Designing a minibinder against a bacterial DUF4440 protein

The site on this bacterial DUF4440 domain-containing protein posed a problem of mixed chemistry. Aromatic and aliphatic side chains lay beside charged groups and exposed strand backbone, so a binder had to cover nonpolar surface without leaving polar atoms unpartnered.

Target sequence: MTYRSRFSALLLPFALLASTPHVEQPLEVVMSPAEQELRSLLATYETSLNAGDAARIEQLYAEDGVFMPAGFPTASGRSAVRGAYDAVFANIRIAIHFTVDELTVKGDVAYARTHSAGTATVVATGASGPEANRELFIFSRGANGWKIARYMFNKES

Starting binder, a 67-residue minibinder: MSRELTKEEKELRKEFLKEAAEIAKRKGFNLSRLGFLGGKLNKAIDKYPLEEAKKIGKEILKEFEKL

Modelled complex:
């Protein structure tokens, strides 16, 4: 626990020894190891997406992971998942931020509900426009840590 | 697509993505949807002569307009 000192003494006569008010330290908020790992996974997904790093993204998926992008065919398994991200990044540069609305851990399974906002740019033309989605991630924990088991998104409006 | 595109193939792809972006903006779609459409066109460019790939690109855009 880190101690913080706050206040000076009141304007009373100096005969009172000036003392710092006793401040009861708040309890530290501690995220579980699983929650910490999952938030780190989501941050890495965001960074990798914005870098166009399909190889890094592929490694975040479970071997049997499934990607369900709105309006596009379902990609099932790491090979198909990699191909879907390769196709996107060949044509589109993405710059978005994810906000975690809910993260729930249930043993070796977890889920996150998120929303995202930012921009996408067409690489060949430089045309850009807003990107916004809501997302559902399902995670599973295996021998190699937490992985994306299922991921889908759509536009809310 | 791993091979080097010809100048004509690059121009086809650029005009396709320009039109697709205009459609997406009119419909209020995220521009990231163009990634998949670009992938479909790339497959057509790899498989067919340029004039047939152009026809396929027009059909892809026609279907996109219907969404």
């Amino acid at each position: 626990m880190t101690y913080r000192s706050r206040f000076s003494a009141l304007l009373l006569p100096f005969a009172l020894l000036a003392s710092t008010p006793h401040v009861e330290q708040p309890l530290e908020v501690v995220m579980s190891p699983a929650e910490q790992e999952l938030r780190s996974l989501l941050a890495t997904y965001e960074t990798s997406l914005n870098a166009g790093d399909a190889a890094r993204i592929e490694q975040l998926y479970a071997e049997d992971g499934v990607f369900m992008p709105a309006g596009f065919p379902t990609a099932s398994g790491r090979s198909a998942v990699r191909g879907a991200y390769d196709a996107v990044f060949a044509n589109i540069r993405i710059a978005i931020h994810f906000t975690v609305d809910e993260l729930t851990v249930k043993g070796d399974v977890a889920y996150a509900r998120t929303h995202s906002a930012g921009t996408a740019t067409v690489v060949a033309t430089g045309a850009s426009g807003p990107e916004a989605n809501r997302e559902l991630f399902i995670f599973s924990r295996g021998a190699n840590g937490w992985k994306i088991a299922r991921y889908m998104f759509n536009k809310e409006s | 697509m791993s091979r080097e595109l010809t100048k004509e193939e690059k121009e086809l792809r650029k005009e396709f993505l320009k039109e697709a972006a205009e459609i997406a903006k009119r419909k209020g779609f995220n521009l990231s949807r163009l990634g998949f459409l670009g992938g479909k066109l790339n497959k057509a460019i790899d498989k067919y002569p340029l004039e047939e790939a152009k026809k396929i690109g027009k059909e892809i855009l026609k279907e996109f307009e219907k969404l």

All structures and binding outcomes here were computed, not measured. Each trial made one or two swaps in the working design, the best binder up to that point, and was compared with it.

Trial 1. The N30H and S32D pair was predicted to reduce binding greatly. The binder's loop residue Asn30 had hydrogen-bonded to target Asn133 and the backbone of Ala132, while Ser32, in the second helix, had bonded to Glu131. The variant could not be placed reliably on the target. Disruption of this polar network was a plausible cause, though neither swap could be blamed alone. Both were dropped.

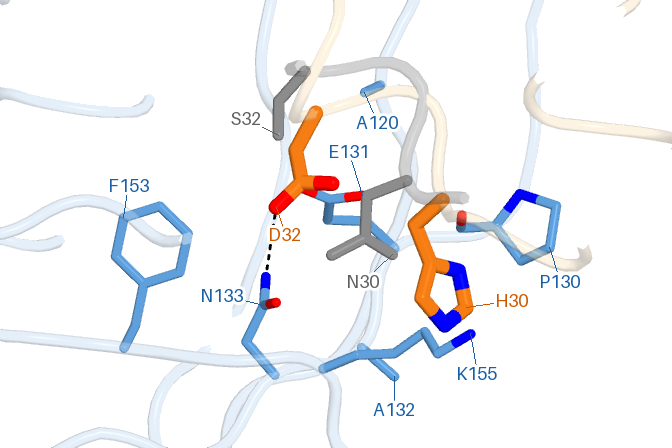
N30H and S32D near target Glu131, Ala132, Asn133 and Lys155, with old side chains in gray, new ones in orange and target residues in blue. Throughout, dashed lines are the polar contacts of just the one model drawn; only those that persist from model to model count as bonds in the text.

Trial 2. Bearing N42D, the binder was predicted to bind more strongly. This second-helix position only grazed target Asn91 before and after, so the contacts did not explain the gain. Aspartate can accept hydrogen bonds from an amide, and Asp42 did bond to Asn91 in later models. The swap was kept.

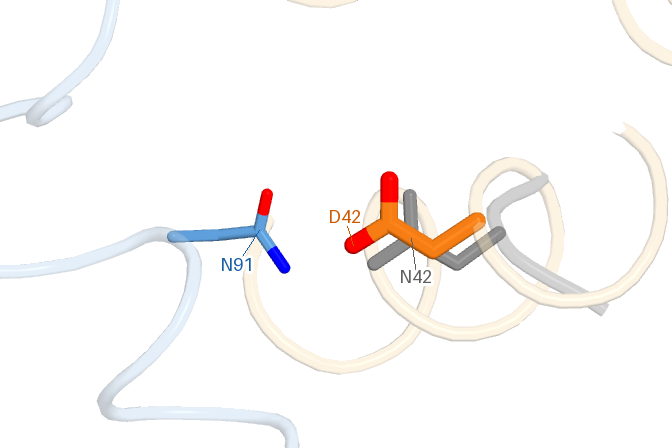
N42D beside target Asn91.

Trial 3. Judged against the working design, L17F improved predicted binding. In the first helix, Leu17 had rested on target Val122, whereas phenylalanine also reached Asn91 and Ala124. The backbone of binder Gly35 gained a hydrogen bond to Asn91 as well. The broader ring probably covered this patch more fully, and it was carried forward.

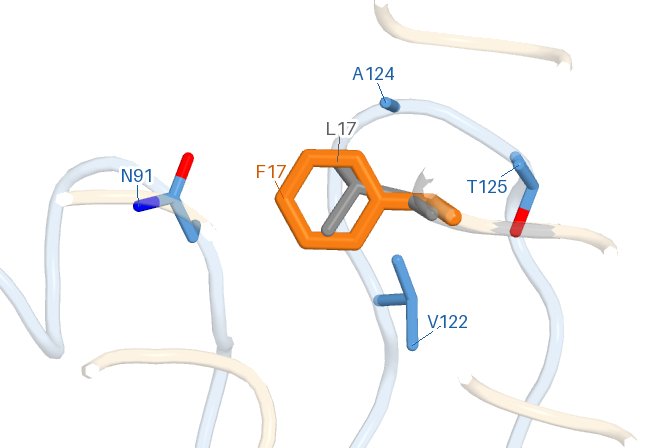
L17F with target Asn91, Val122, Ala124 and Thr125.

Trial 4. With N30D, binding was expected to decrease. Aspartate kept the bond to the backbone of target Ala132 and formed a salt bridge with Lys155, but lost hydrogen bonds to Glu131 and Asn133 and brought a negative charge close to Glu131. Repulsion and the loss of the amide donor apparently outweighed the new ion pair. Asn30 stayed.

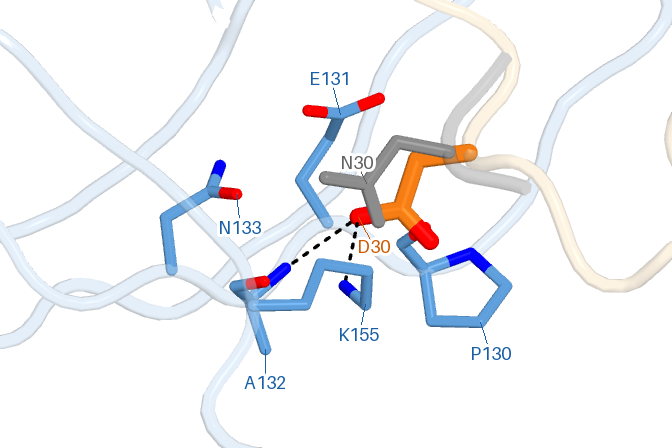
N30D among target Glu131, Ala132, Asn133 and Lys155.

Trial 5. R33A probably left the binder binding more tightly, according to the prediction. Arg33, in the second helix, had only brushed target Gly71 and Phe72, while alanine sat against Phe72. Binder Phe29, Leu31 and Phe36 gained contacts with Phe72, Val122 and Phe67, respectively, although the Gly35 bond to Asn91 disappeared. Removing a long, charged side chain may have let the nonpolar surfaces settle together. Ala33 joined the working design.

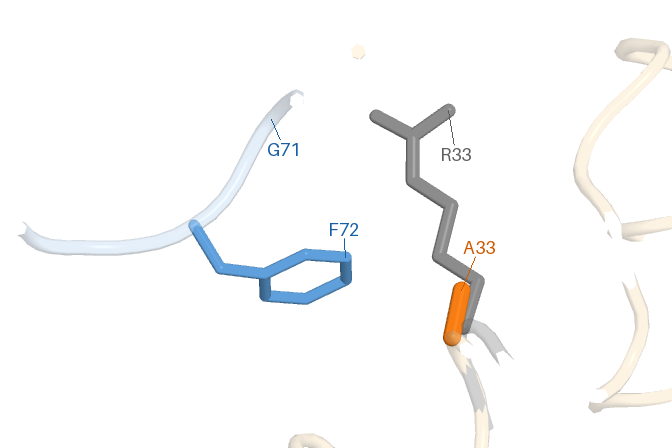
R33A next to target Gly71 and Phe72.

Trial 6. What F17L and Y48N produced together was much weaker predicted binding. Returning to leucine gave up the contact with target Ala124, and the bond from binder Asp42 to Asn91 was among other losses. Loop position 48 had no consistent target contact with either side chain. The result agreed with trial 3, but losing Tyr48 might also have disturbed the binder's own fold. Neither swap was kept.

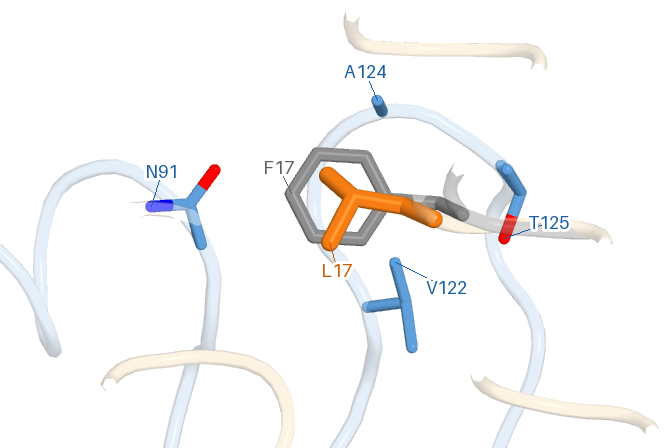
F17L with target Asn91, Val122, Ala124 and Thr125.

Trial 7. The predicted call for K18E was essentially no change in binding. Both side chains at this first-helix position barely reached target Thr125, which was probably why reversing the charge mattered so little. Lys18 remained.

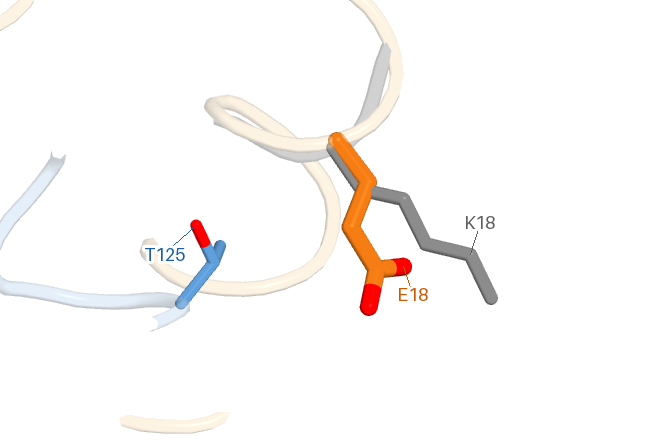
K18E near target Thr125.

Trial 8. Carrying K14I and A21T, the binder was expected to hold the target more strongly. Both lay in the first helix. Isoleucine skimmed target Ala124 and Thr125, as lysine had, while threonine came just within reach of Val122 and Ala127, where alanine had made no lasting contact. Binder Phe29 lost its contact with Phe72. These small differences did not clearly explain the gain or assign it to either swap. Both were carried forward.

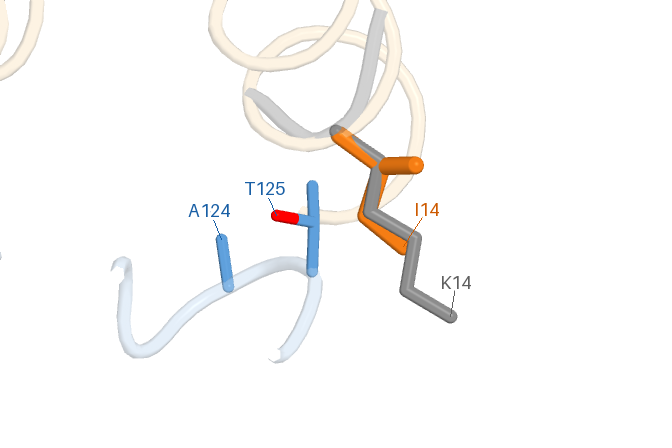
K14I near target Ala124 and Thr125.

Trial 9. Relative to the working design, G28W with D42E diminished predicted binding. Tryptophan at loop position 28 made only the marginal contact with target Lys155 that glycine had, and Glu42 preserved the hydrogen bond to Asn91. The contacts offered no clear cause. The loop may have needed glycine's flexibility, or the longer acid may have fitted less well. Both swaps were discarded.

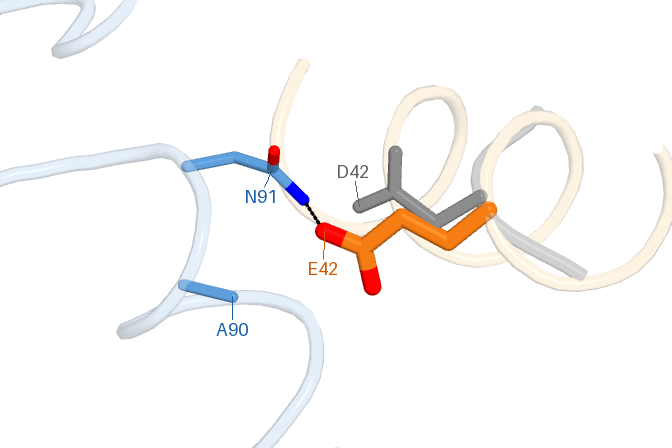
D42E beside target Ala90 and Asn91.

Trial 10. Once A33L was introduced, binding was expected to stay about level. Leucine kept the contact with target Phe72 and extended to Phe153. Target Lys155 gained a bond to the backbone of binder Gly28 but lost its packing against Asn30. There seemed to be room for a larger nonpolar group, with no net reward, and Ala33 was retained.

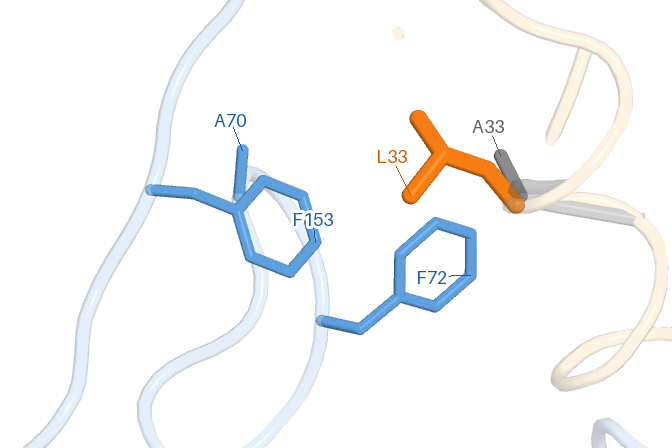
A33L with target Ala70, Phe72 and Phe153.

Trial 11. F29Q and S32M, taken together, were likely to loosen binding in the model. Loop position 29 only grazed target Lys155 either way. Methionine kept the backbone bond to Glu131 and packed against Ile94 and Phe153, but sacrificed the hydrogen bond made by the serine hydroxyl. That trade may have been unfavorable, although the loss of Phe29 could also have been responsible. Neither was adopted.

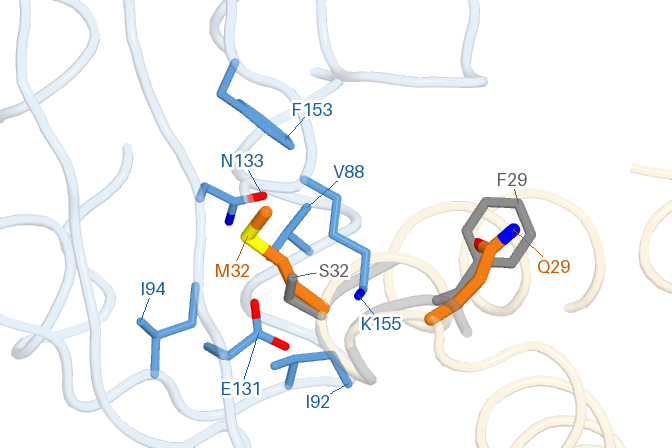
S32M and F29Q, with target residues including Ile94, Glu131, Phe153 and Lys155.

Trial 12. What A33V gave was practically unaltered predicted binding. Valine lay against target Phe72 as alanine had, and the backbone of binder Gly28 again bonded to Lys155. Alongside trials 5 and 10, this suggested that avoiding arginine mattered more than the size of the nonpolar replacement. Ala33 stayed.

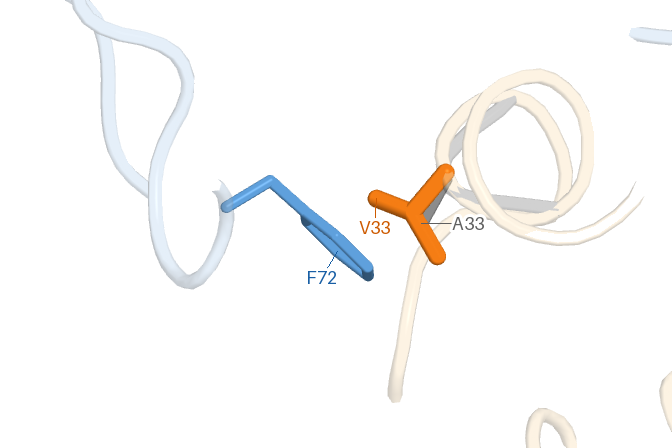
A33V beside target Phe72.

Trial 13. For G35S, the prediction was reduced binding. Gly35, in the second helix, had lain lightly against target Ala87, Val88, Asn91 and Ile92. Serine pressed on Phe72, Val88 and Ile92. Some contacts appeared elsewhere, but the binder lost the Leu31 backbone bond to Glu131, along with packing of Ala33 on Phe72 and Phe36 on Phe67. Even a small polar side chain seemed to shift the helix in this nonpolar spot, so glycine was kept.

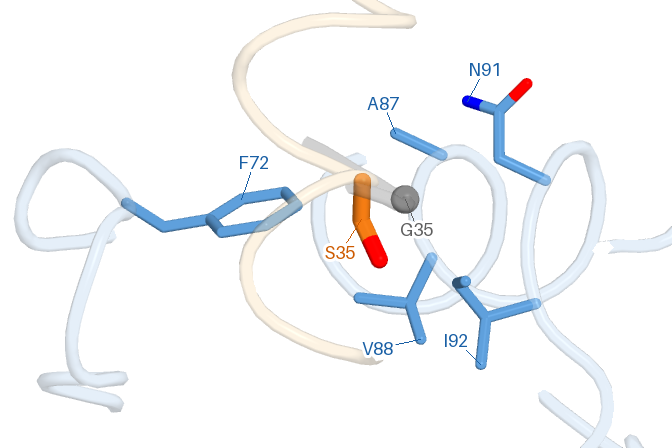
G35S among target Phe72, Ala87, Val88, Asn91 and Ile92.

Trial 14. Bearing F36S, the binder was predicted to bind less strongly. Phe36 had reached from the second helix to target Phe67, Pro69, Phe72 and Val88. Serine touched only Phe72, and the binder's Leu31 backbone bond to Glu131 was lost. A small hydroxyl-bearing group presumably left this hydrophobic patch underfilled. Phe36 remained.

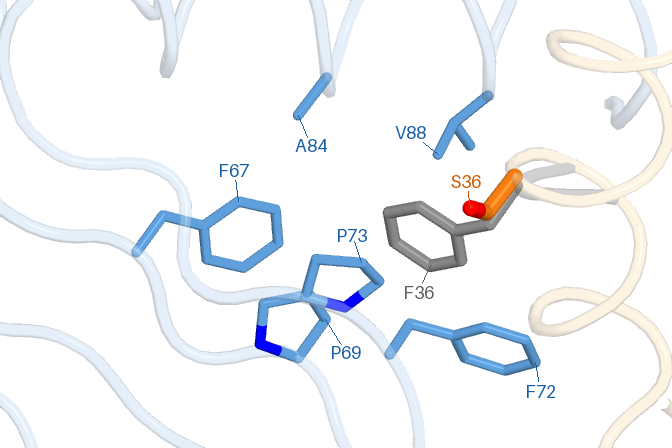
F36S with target residues including Phe67, Pro69, Phe72 and Val88.

Trial 15. Compared with the working design, L31T lowered computed affinity. At the start of the second helix, threonine retained the backbone bond to target Glu131 but packed on Ala120 instead of Ser128. Its shorter, more polar side chain may have covered the strands less well, and branching near the backbone tends to suit helices poorly. Leu31 was retained.

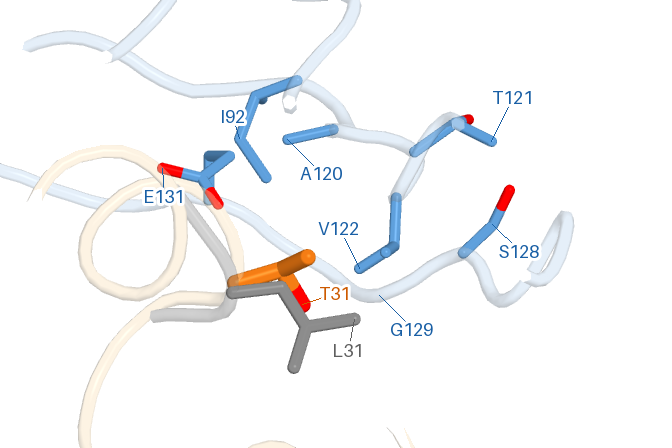
L31T with target residues including Ala120, Val122, Ser128 and Glu131.

Trial 16. With L34F in place, binding was expected to fall sharply. Leu34, in the second helix, had lightly touched target Ile92 and Val122. Phenylalanine packed against both, but the backbone bond from binder Leu31 to Glu131 disappeared. The ring may have been too bulky, wedging the helix away from the strand. The swap was dropped.

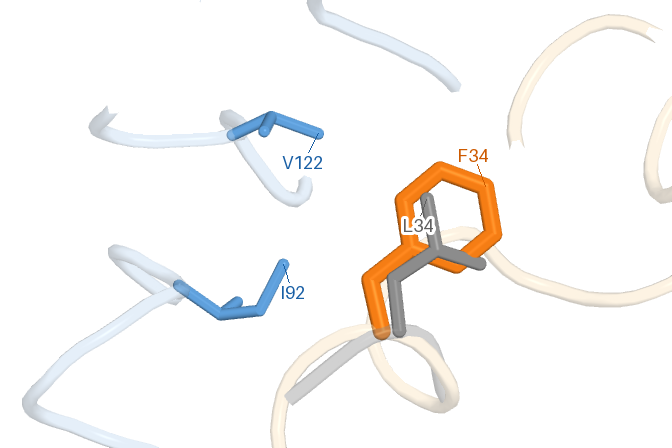
L34F beside target Ile92 and Val122.

The best design overall emerged from trial 8 and carried K14I, L17F, A21T, R33A and N42D. It was predicted to bind far better than the starting binder, with a confidently modelled interface.

Final binder: MSRELTKEEKELRIEFFKEATEIAKRKGFNLSALGFLGGKLDKAIDKYPLEEAKKIGKEILKEFEKL

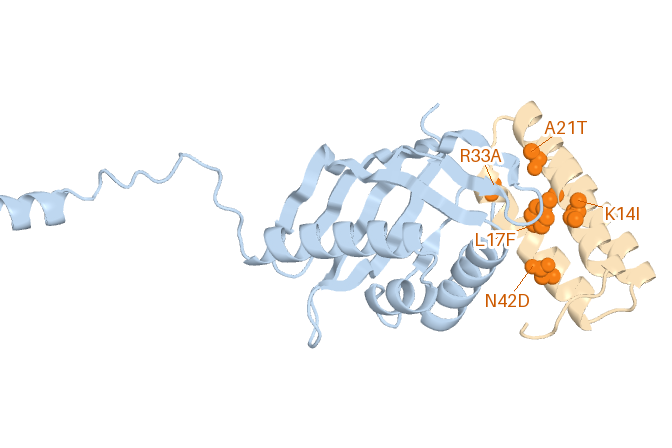
The final complex, with the target in pale blue, the binder in pale orange and side chains that differ from the start as orange spheres.

For this target, the predictions favored a polar anchor flanked by closely fitted nonpolar groups. The anchor comprised the binder's neutral Asn30 amide, the Leu31 backbone and the Ser32 hydroxyl, which together engaged target Glu131, Ala132 and Asn133. On one side, binder Phe17 covered target Val122 and Ala124, with Leu31 against Ser128. On the other, Phe36 filled the patch around target Phe67 and Phe72, with Leu37 and a nonpolar residue at position 33, where alanine sufficed, also resting on Phe72. Binder Arg13 and Asp42 supplied hydrogen bonds to target Asn91.

The predictions disfavored an acid at binder position 30, arginine at 33, small polar residues at 31 and 36, and added bulk at 34 or 35. Extra packing tended not to pay when it came at the expense of hydrogen bonds to target Glu131.